Biochemist: The target is nucleoside 2-deoxyribosyltransferase from Actinomycetota.

Its sequence is: MRIYVAGPLADVEGVRRVQAEVVAAGHELTLDWSRGPDSQLSDYDSAPEASARIARDDLDAVLTADAVIVVASEHPGRGMFVELGAALASATGGGRVRHVVVAGPIRHESVFYFHPAVTRVAHVGEWLATVA

The starting minibinder is: SLERKRKVAAYIEELDAFNNTREIIIDKLFKQGNVEKSNIARKKMNEYLEKIKEDVRQSGLTDEQIQQVFKRIDEIKEEIAKDKEEFIKAFGN

The predicted pose of the binder on its target:
């Protein structure tokens, strides 16, 4: 499958571990946003053209995915909830996304984690084993 | 520096997560006799490991630290090659 991994910028290492598991399971990433040329950008208002490119590329990568995995952790990520919302809209609205997975310990509550289209797992490996 | 040591540890943790998943998936594909999926998976695994090597080259690590991470990557590539050999022995390709 083509898979997008969303998660908080504060836990890029957690996102990268999940991305590694996804690829090791024989899937491909639609985008590794953590390793792109703009991955170090931290002041979006000062770089509006780069910020627009990131927003476009990230949402395009969500909408062209077969599955979206959200890495839940102690760190809330504003961008990751936008991507979760886009994935849910695609999955429920006849779009391409067929699987919306929330993986990891849920420390910050969101009603969207409870959406019927969400599969919740403690570890991404549990979901990866079911679709292999 | 401490920052660079943390980067090395993060790369090793990423590679260990990759390798643990590789072992599980390859074992499942072997038990199924699924040679076609195993060949596809090994190609994607090797492509990913090369992408990590390039990321490491651009990481700001010292040459010694780069070689430490490359050693782990090369060990995993050797395990992938052993997996391929086991498939050939069992299934003929």
């Amino acid at each position: 499958m083509r898979i997008y991994v969303a998660g908080p910028l504060a836990d890029v290492e957690g996102v990268r571990r999940v991305q590694a598991e996804v690829v090791a399971a024989g899937h491909e990433l639609t985008l590794d946003w953590s390793r792109g040329p703009d991955s170090q950008l931290s002041d979006y208002d000062s770089a509006p053209e780069a910020s627009a490119r990131i927003a476009r590329d990230d949402l395009d990568a969500v909408l062209t995915a077969d599955a979206v995995i959200v890495v839940a952790s102690e760190h809330p990520g504003r961008g990751m909830f936008v991507e979760l919302g886009a994935a849910l809209a695609s999955a429920t609205g006849g779009g391409r996304v067929r699987h919306v997975v929330v993986a990891g310990p849920i420390r910050h509550e969101s009603v969207f984690y409870f959406h019927p289209a969400v599969t919740r797992v403690a570890h991404v490996g549990e979901w990866l084993a079911t679709v292999a | 520096s401490l920052e660079r040591k943390r980067k090395v540890a993060a790369y090793i943790e990423e590679l260990d997560a990759f390798n643990n998943t590789r072992e599980i998936i390859i074992d499942k594909l072997f038990k199924q006799g699924n040679v076609e999926k195993s060949n596809i998976a090994r190609k994607k695994m090797n492509e990913y490991l090369e992408k990590i090597k390039e990321d490491v080259r651009q990481s700001g690590l010292t040459d010694e630290q780069i070689q430490q991470v490359f050693k782990r990557i090369d060990e995993i590539k050797e395990e992938i090659a052993k997996d391929k050999e086991e498939f050939i022995k069992a299934f003929g390709n």

Structural biologist: Every structure and outcome here is computed, not measured in a lab.

Biochemist: Binder Glu14 rests against target Arg16 and forms a salt bridge with Arg35, while binder Phe18 covers target Ala20 and Ala24. Would you expect E14S with F18M to loosen the binder's hold?

Structural biologist: Yes, the predicted hold loosens greatly, and the variant has no reliable placement. Serine gives up the charge and methionine the aromatic ring, but their effects can't be separated here. The starting design remains our template, the best so far.

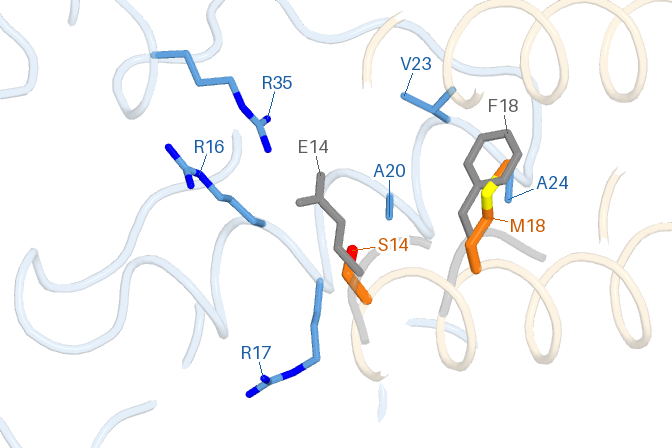
Binder edits E14S and F18M, with old side chains gray, new ones orange, and target residues, including Arg16, Ala20, Ala24 and Arg35, blue. Dashes in these pictures mark polar contacts in a single prediction; the text goes by what most predictions agree on, which may be fewer bonds.

Biochemist: Tyr48, on the binder's second helix, lies against target Ala20 and Val23. Does Y48M lose or gain affinity?

Structural biologist: It loses much of its predicted affinity, and no clear binding mode emerges. Flexible methionine probably can't replace a broad ring over those small nonpolar side chains.

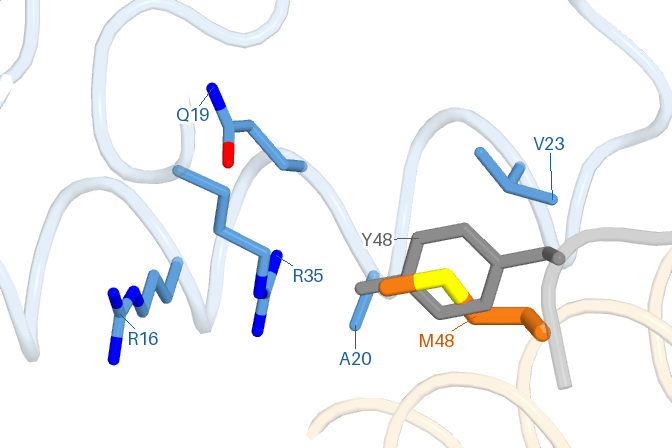
Binder edit Y48M, with target Ala20, Val23 and Arg35.

Biochemist: On that same helix, Asp55 makes a salt bridge with target Arg35. What does D55G do to binding?

Structural biologist: Negative, and strongly so in the prediction. The binder's position becomes uncertain. Glycine removes a charge partner for the arginine and may also destabilize the helix.

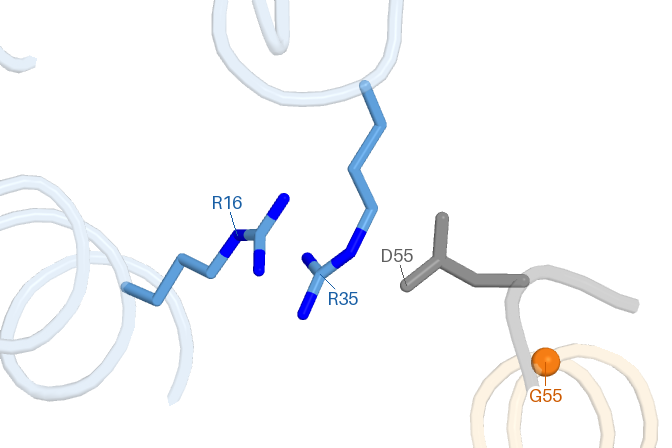
Binder edit D55G, with target Arg16 and Arg35.

Biochemist: Binder Arg22 only grazes target Ala24, as binder Ile52 does target Arg35. Would you class R22M with I52Y as affinity-enhancing, affinity-reducing or neutral?

Structural biologist: Sharply affinity-reducing, as modelled, with no dependable complex. Such marginal contacts don't explain it, though a bulky tyrosine might disturb the binder's own packing.

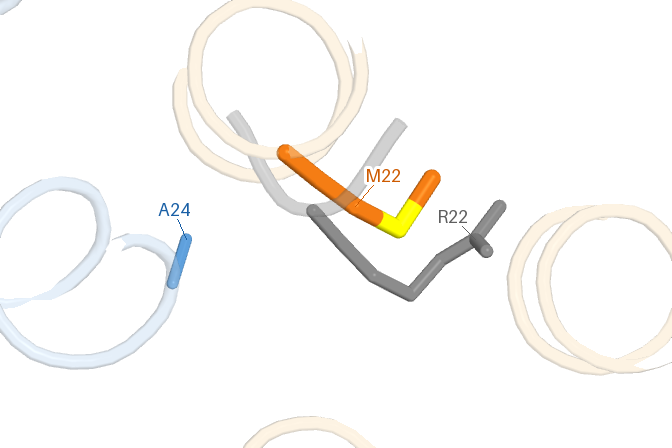
Binder edit R22M, with target Ala24.

Biochemist: Binder Lys28 touches target Ala132 and hydrogen-bonds to its backbone. If K28V were made along with E14D, shortening a partner of target Arg35, would binding suffer?

Structural biologist: Yes, predicted binding suffers badly, leaving the new contacts uncertain. Valine's side chain can't donate that hydrogen bond, and aspartate has less reach. Either could be responsible.

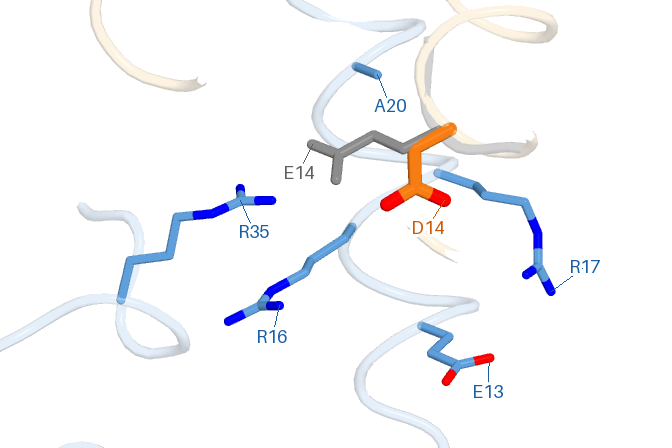
Binder edit E14D, overlaid on the template's pose, with target Arg16 and Arg35.

Biochemist: Could E14D alone weaken the interaction? It keeps the negative charge beside target Arg16 and Arg35.

Structural biologist: Yes, it is predicted to weaken it severely, again without a settled position. Charge alone seems insufficient: glutamate's extra methylene probably lets it lie along one arginine and reach the other.

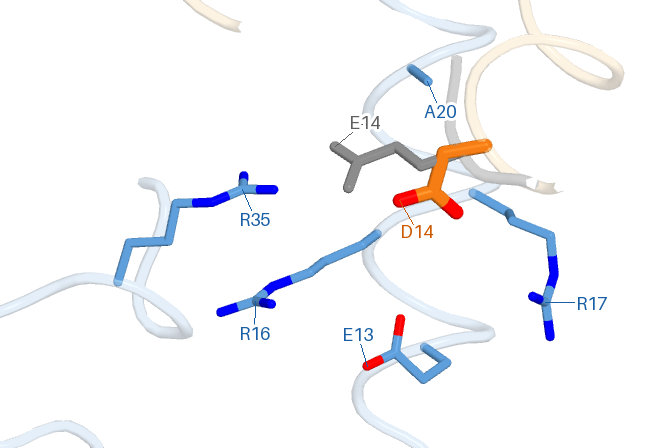
Binder edit E14D, with target Arg16, Arg17 and Arg35.

Biochemist: On the binder's first helix, Ala10 sits against target Glu13, and Tyr11 brushes target Arg35. Would you expect A10L with Y11Q to loosen the hold?

Structural biologist: Yes, the computed hold is far looser, with no trustworthy arrangement to inspect. Leucine might crowd a close approach, or the tyrosine might support neighbouring side chains. Neither edit is isolated.

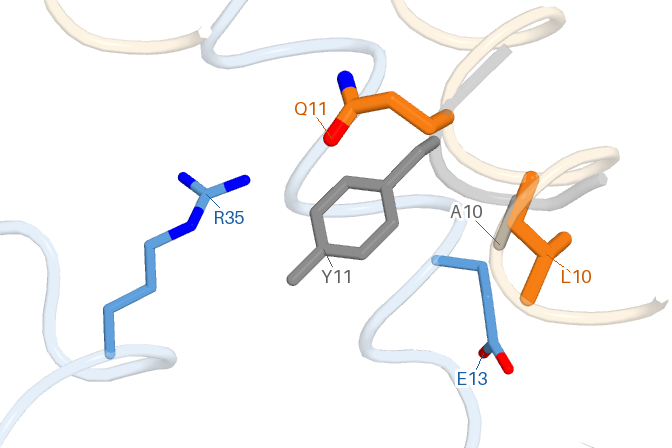
Binder edits A10L and Y11Q, with target Glu13 and Arg35.

Biochemist: Farther along that helix, Ile25 contacts target Ala25. Does I25K lose or gain affinity relative to the template?

Structural biologist: It gains a great deal of predicted affinity and becomes the template. Lysine keeps the contact with target Ala25 and adds a hydrogen bond to its backbone. That alanine ends a helix, where exposed carbonyls welcome a positive donor, which plausibly helps in this design.

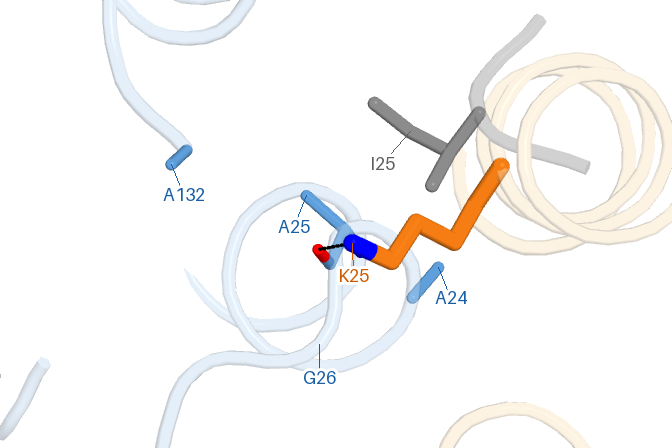
Binder edit I25K, with target Ala24, Ala25 and Gly26.

Biochemist: Binder Ala10 meets target Glu13, and binder Phe18 spans target Ala20 and Ala24. What's the effect of A10R with F18I?

Structural biologist: Negative. Predicted binding falls steeply, and the binder can't be placed with confidence. Arginine may be too large despite its complementary charge, or branched isoleucine may fit the alanines poorly.

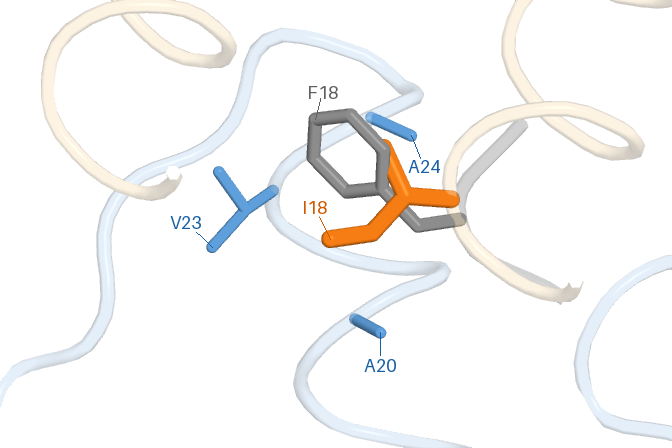
Binder edit F18I, with target Ala20, Val23 and Ala24.

Biochemist: F18M replaces that same ring, while K51Y replaces a lysine on the binder's second helix that has no lasting target contact. How would you classify the pair?

Structural biologist: Affinity-enhancing in the prediction, so both edits join the template. Binder Tyr51 hydrogen-bonds to target Asp32 and lies against it and Arg35, while binder Met18 keeps only the Ala20 contact. Elsewhere, binder Ala17 meets target Arg17, the two chains' Glu13 residues draw close, and binder Asp55 loses a salt bridge to target Arg16. Tyrosine's new contacts are an appealing explanation, but the credit belongs to the pair.

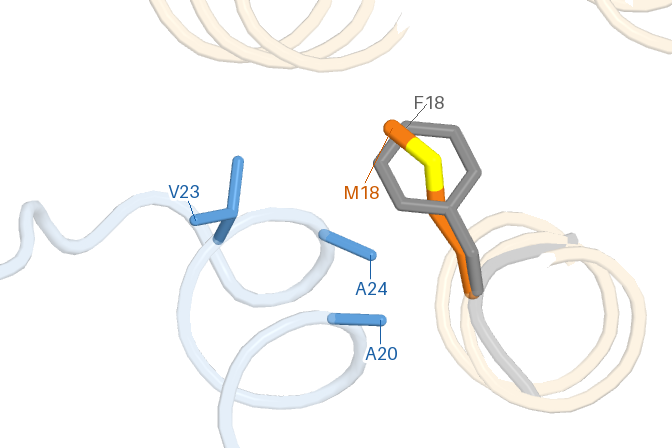
Binder edit F18M, with target Ala20, Val23 and Ala24.

Biochemist: Neither Gln58 on the binder's second helix nor Glu79 on its third consistently touches the target. Could Q58N with E79W weaken the interaction?

Structural biologist: Unlikely; it is predicted to stay similar. Neither replacement engages the target, which probably explains the indifference. The template stays as it is.

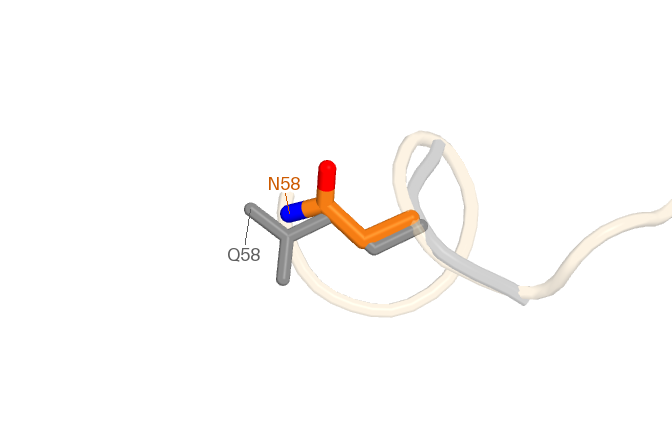
Binder edit Q58N, with no target residue near enough to show.

Biochemist: Binder Glu13 forms a salt bridge with target Arg17 but sits near the target's own Glu13. If E13R were made, would binding suffer?

Structural biologist: No, modelled binding holds about steady. The arginine pairs with target Glu13 but now lies near target Arg17. Either charge gets one attraction and one repulsion, so the exchange seems to cancel out. The template keeps glutamate.

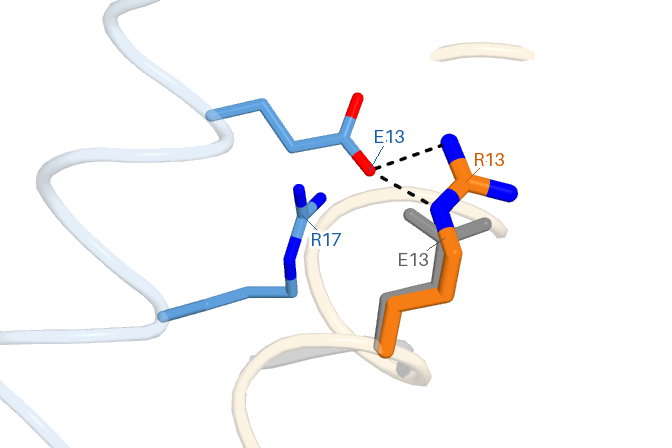
Binder edit E13R, with target Glu13 and Arg17.

Biochemist: Asp83, on the binder's third helix, makes no persistent target contact. Would you expect D83S to loosen the hold?

Structural biologist: Yes, the predicted hold loosens. Serine doesn't engage the target either. Binder Lys25 shifts its hydrogen bond from the backbone of target Ala25 to that of Val131, and binder Tyr48 gains one to target Arg35. Those changes don't clearly explain the loss, which may be indirect.

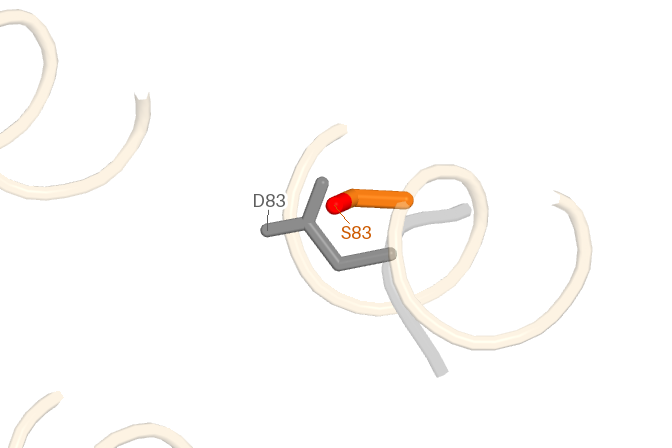
Binder edit D83S, with no target residue near enough to show.

Biochemist: Lys44, on the binder's second helix, hydrogen-bonds to the backbone of target Gly26 and forms a salt bridge with Glu28. Does K44Y lose or gain affinity?

Structural biologist: It is predicted to lose affinity heavily, and no convincing complex remains. Tyrosine lacks the flexible, charged tip that appears to fasten the binder to this target loop.

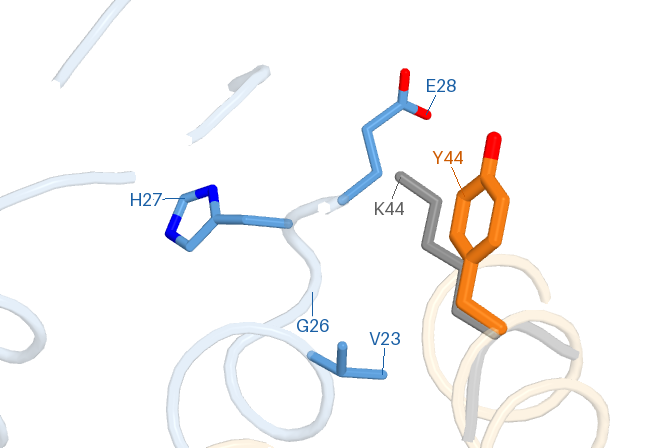
Binder edit K44Y, overlaid on the template's pose, with target Gly26, His27 and Glu28.

Biochemist: In the template, Lys25 touches target Ala25 and bonds to its backbone, while Lys28 now only skims target Ala129 and Val131. What's the effect of K25I with K28L?

Structural biologist: Positive, by prediction, and this becomes the template. Binder Ile25 touches target Ala25 without the hydrogen bond, and binder Leu28 hardly reaches target Ala129 and Ala132. Binder Thr21 trades contact with target Ala25 for a hydrogen bond to Glu21, binder Met45 picks up target Val23, and binder Tyr48 hydrogen-bonds to target Arg35. The interface may be seating differently. Since this reverses a previously favorable edit, the preference at binder position 25 may depend on its surroundings.

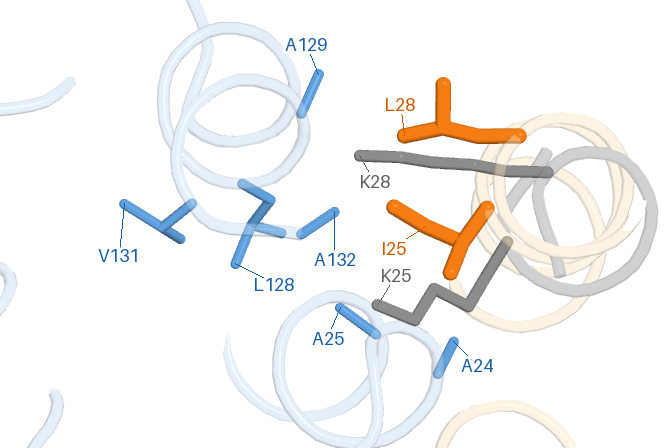
Binder edits K25I and K28L, with target Ala25, Ala129, Val131 and Ala132.

Biochemist: With binder Leu28 just brushing target Ala129 and Ala132, how would you classify L28K?

Structural biologist: Neutral for predicted affinity, so the template keeps leucine. Lysine hydrogen-bonds to the backbone of target Ala129 and rests on Ala132, perhaps gaining little because water competes at this edge. That suggests the preceding gain owes more to binder Ile25 than to Leu28.

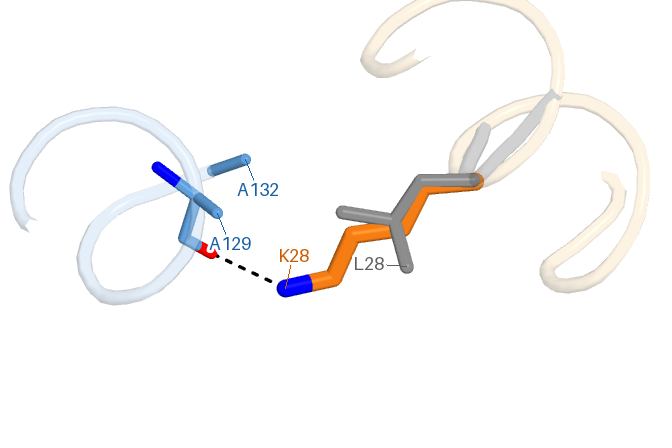
Binder edit L28K, with target Ala129 and Ala132.

Biochemist: Which design comes out best overall?

Structural biologist: The current template, which differs from the start by F18M, K28L and K51Y and is predicted to bind far better.

Its sequence is: SLERKRKVAAYIEELDAMNNTREIIIDLLFKQGNVEKSNIARKKMNEYLEYIKEDVRQSGLTDEQIQQVFKRIDEIKEEIAKDKEEFIKAFGN

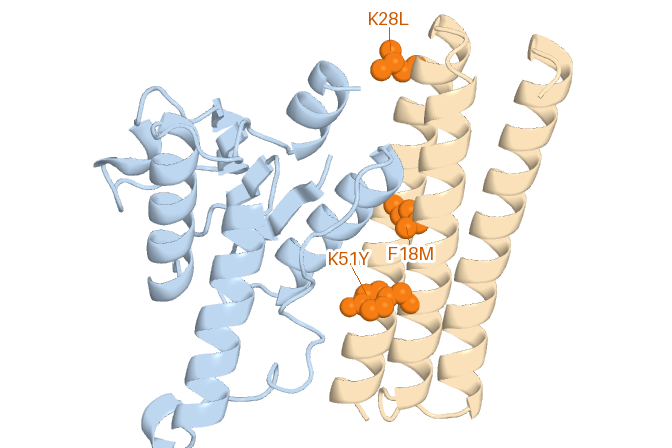
The whole final complex, with the target pale blue, the binder pale orange, and side chains that differ from the start as orange spheres.

Biochemist: So what does this target want from a binder?

Structural biologist: The predictions favor two helices covering a nonpolar patch, with polar anchors on either side. Target Ala20, Val23, Ala24 and Ala25 take hydrophobic partners: binder Met18, Ile25, Met45 and the aromatic Tyr48. Beside them, binder Thr21 offers a hydroxyl to target Glu21.

On one side, target Arg35 favors acidic partners, a full-length glutamate at binder position 14 and aspartate at 55. Binder Tyr51, favorable together with Met18, extends that cluster to target Asp32. On the other side, the target's Gly26 and Glu28 favor a flexible, positive donor, binder Lys44.

The predictions argue against shortening binder Glu14, removing the charged side chains at 44 or 55, or trading the ring at 48 for methionine. Larger residues at binder position 10 are suspect, though they appear only in paired edits. There is more freedom at binder positions 13 and 28, while the choice between lysine and isoleucine at 25 seems to depend on context. Even a residue outside the interface, such as binder Asp83, can matter to predicted binding.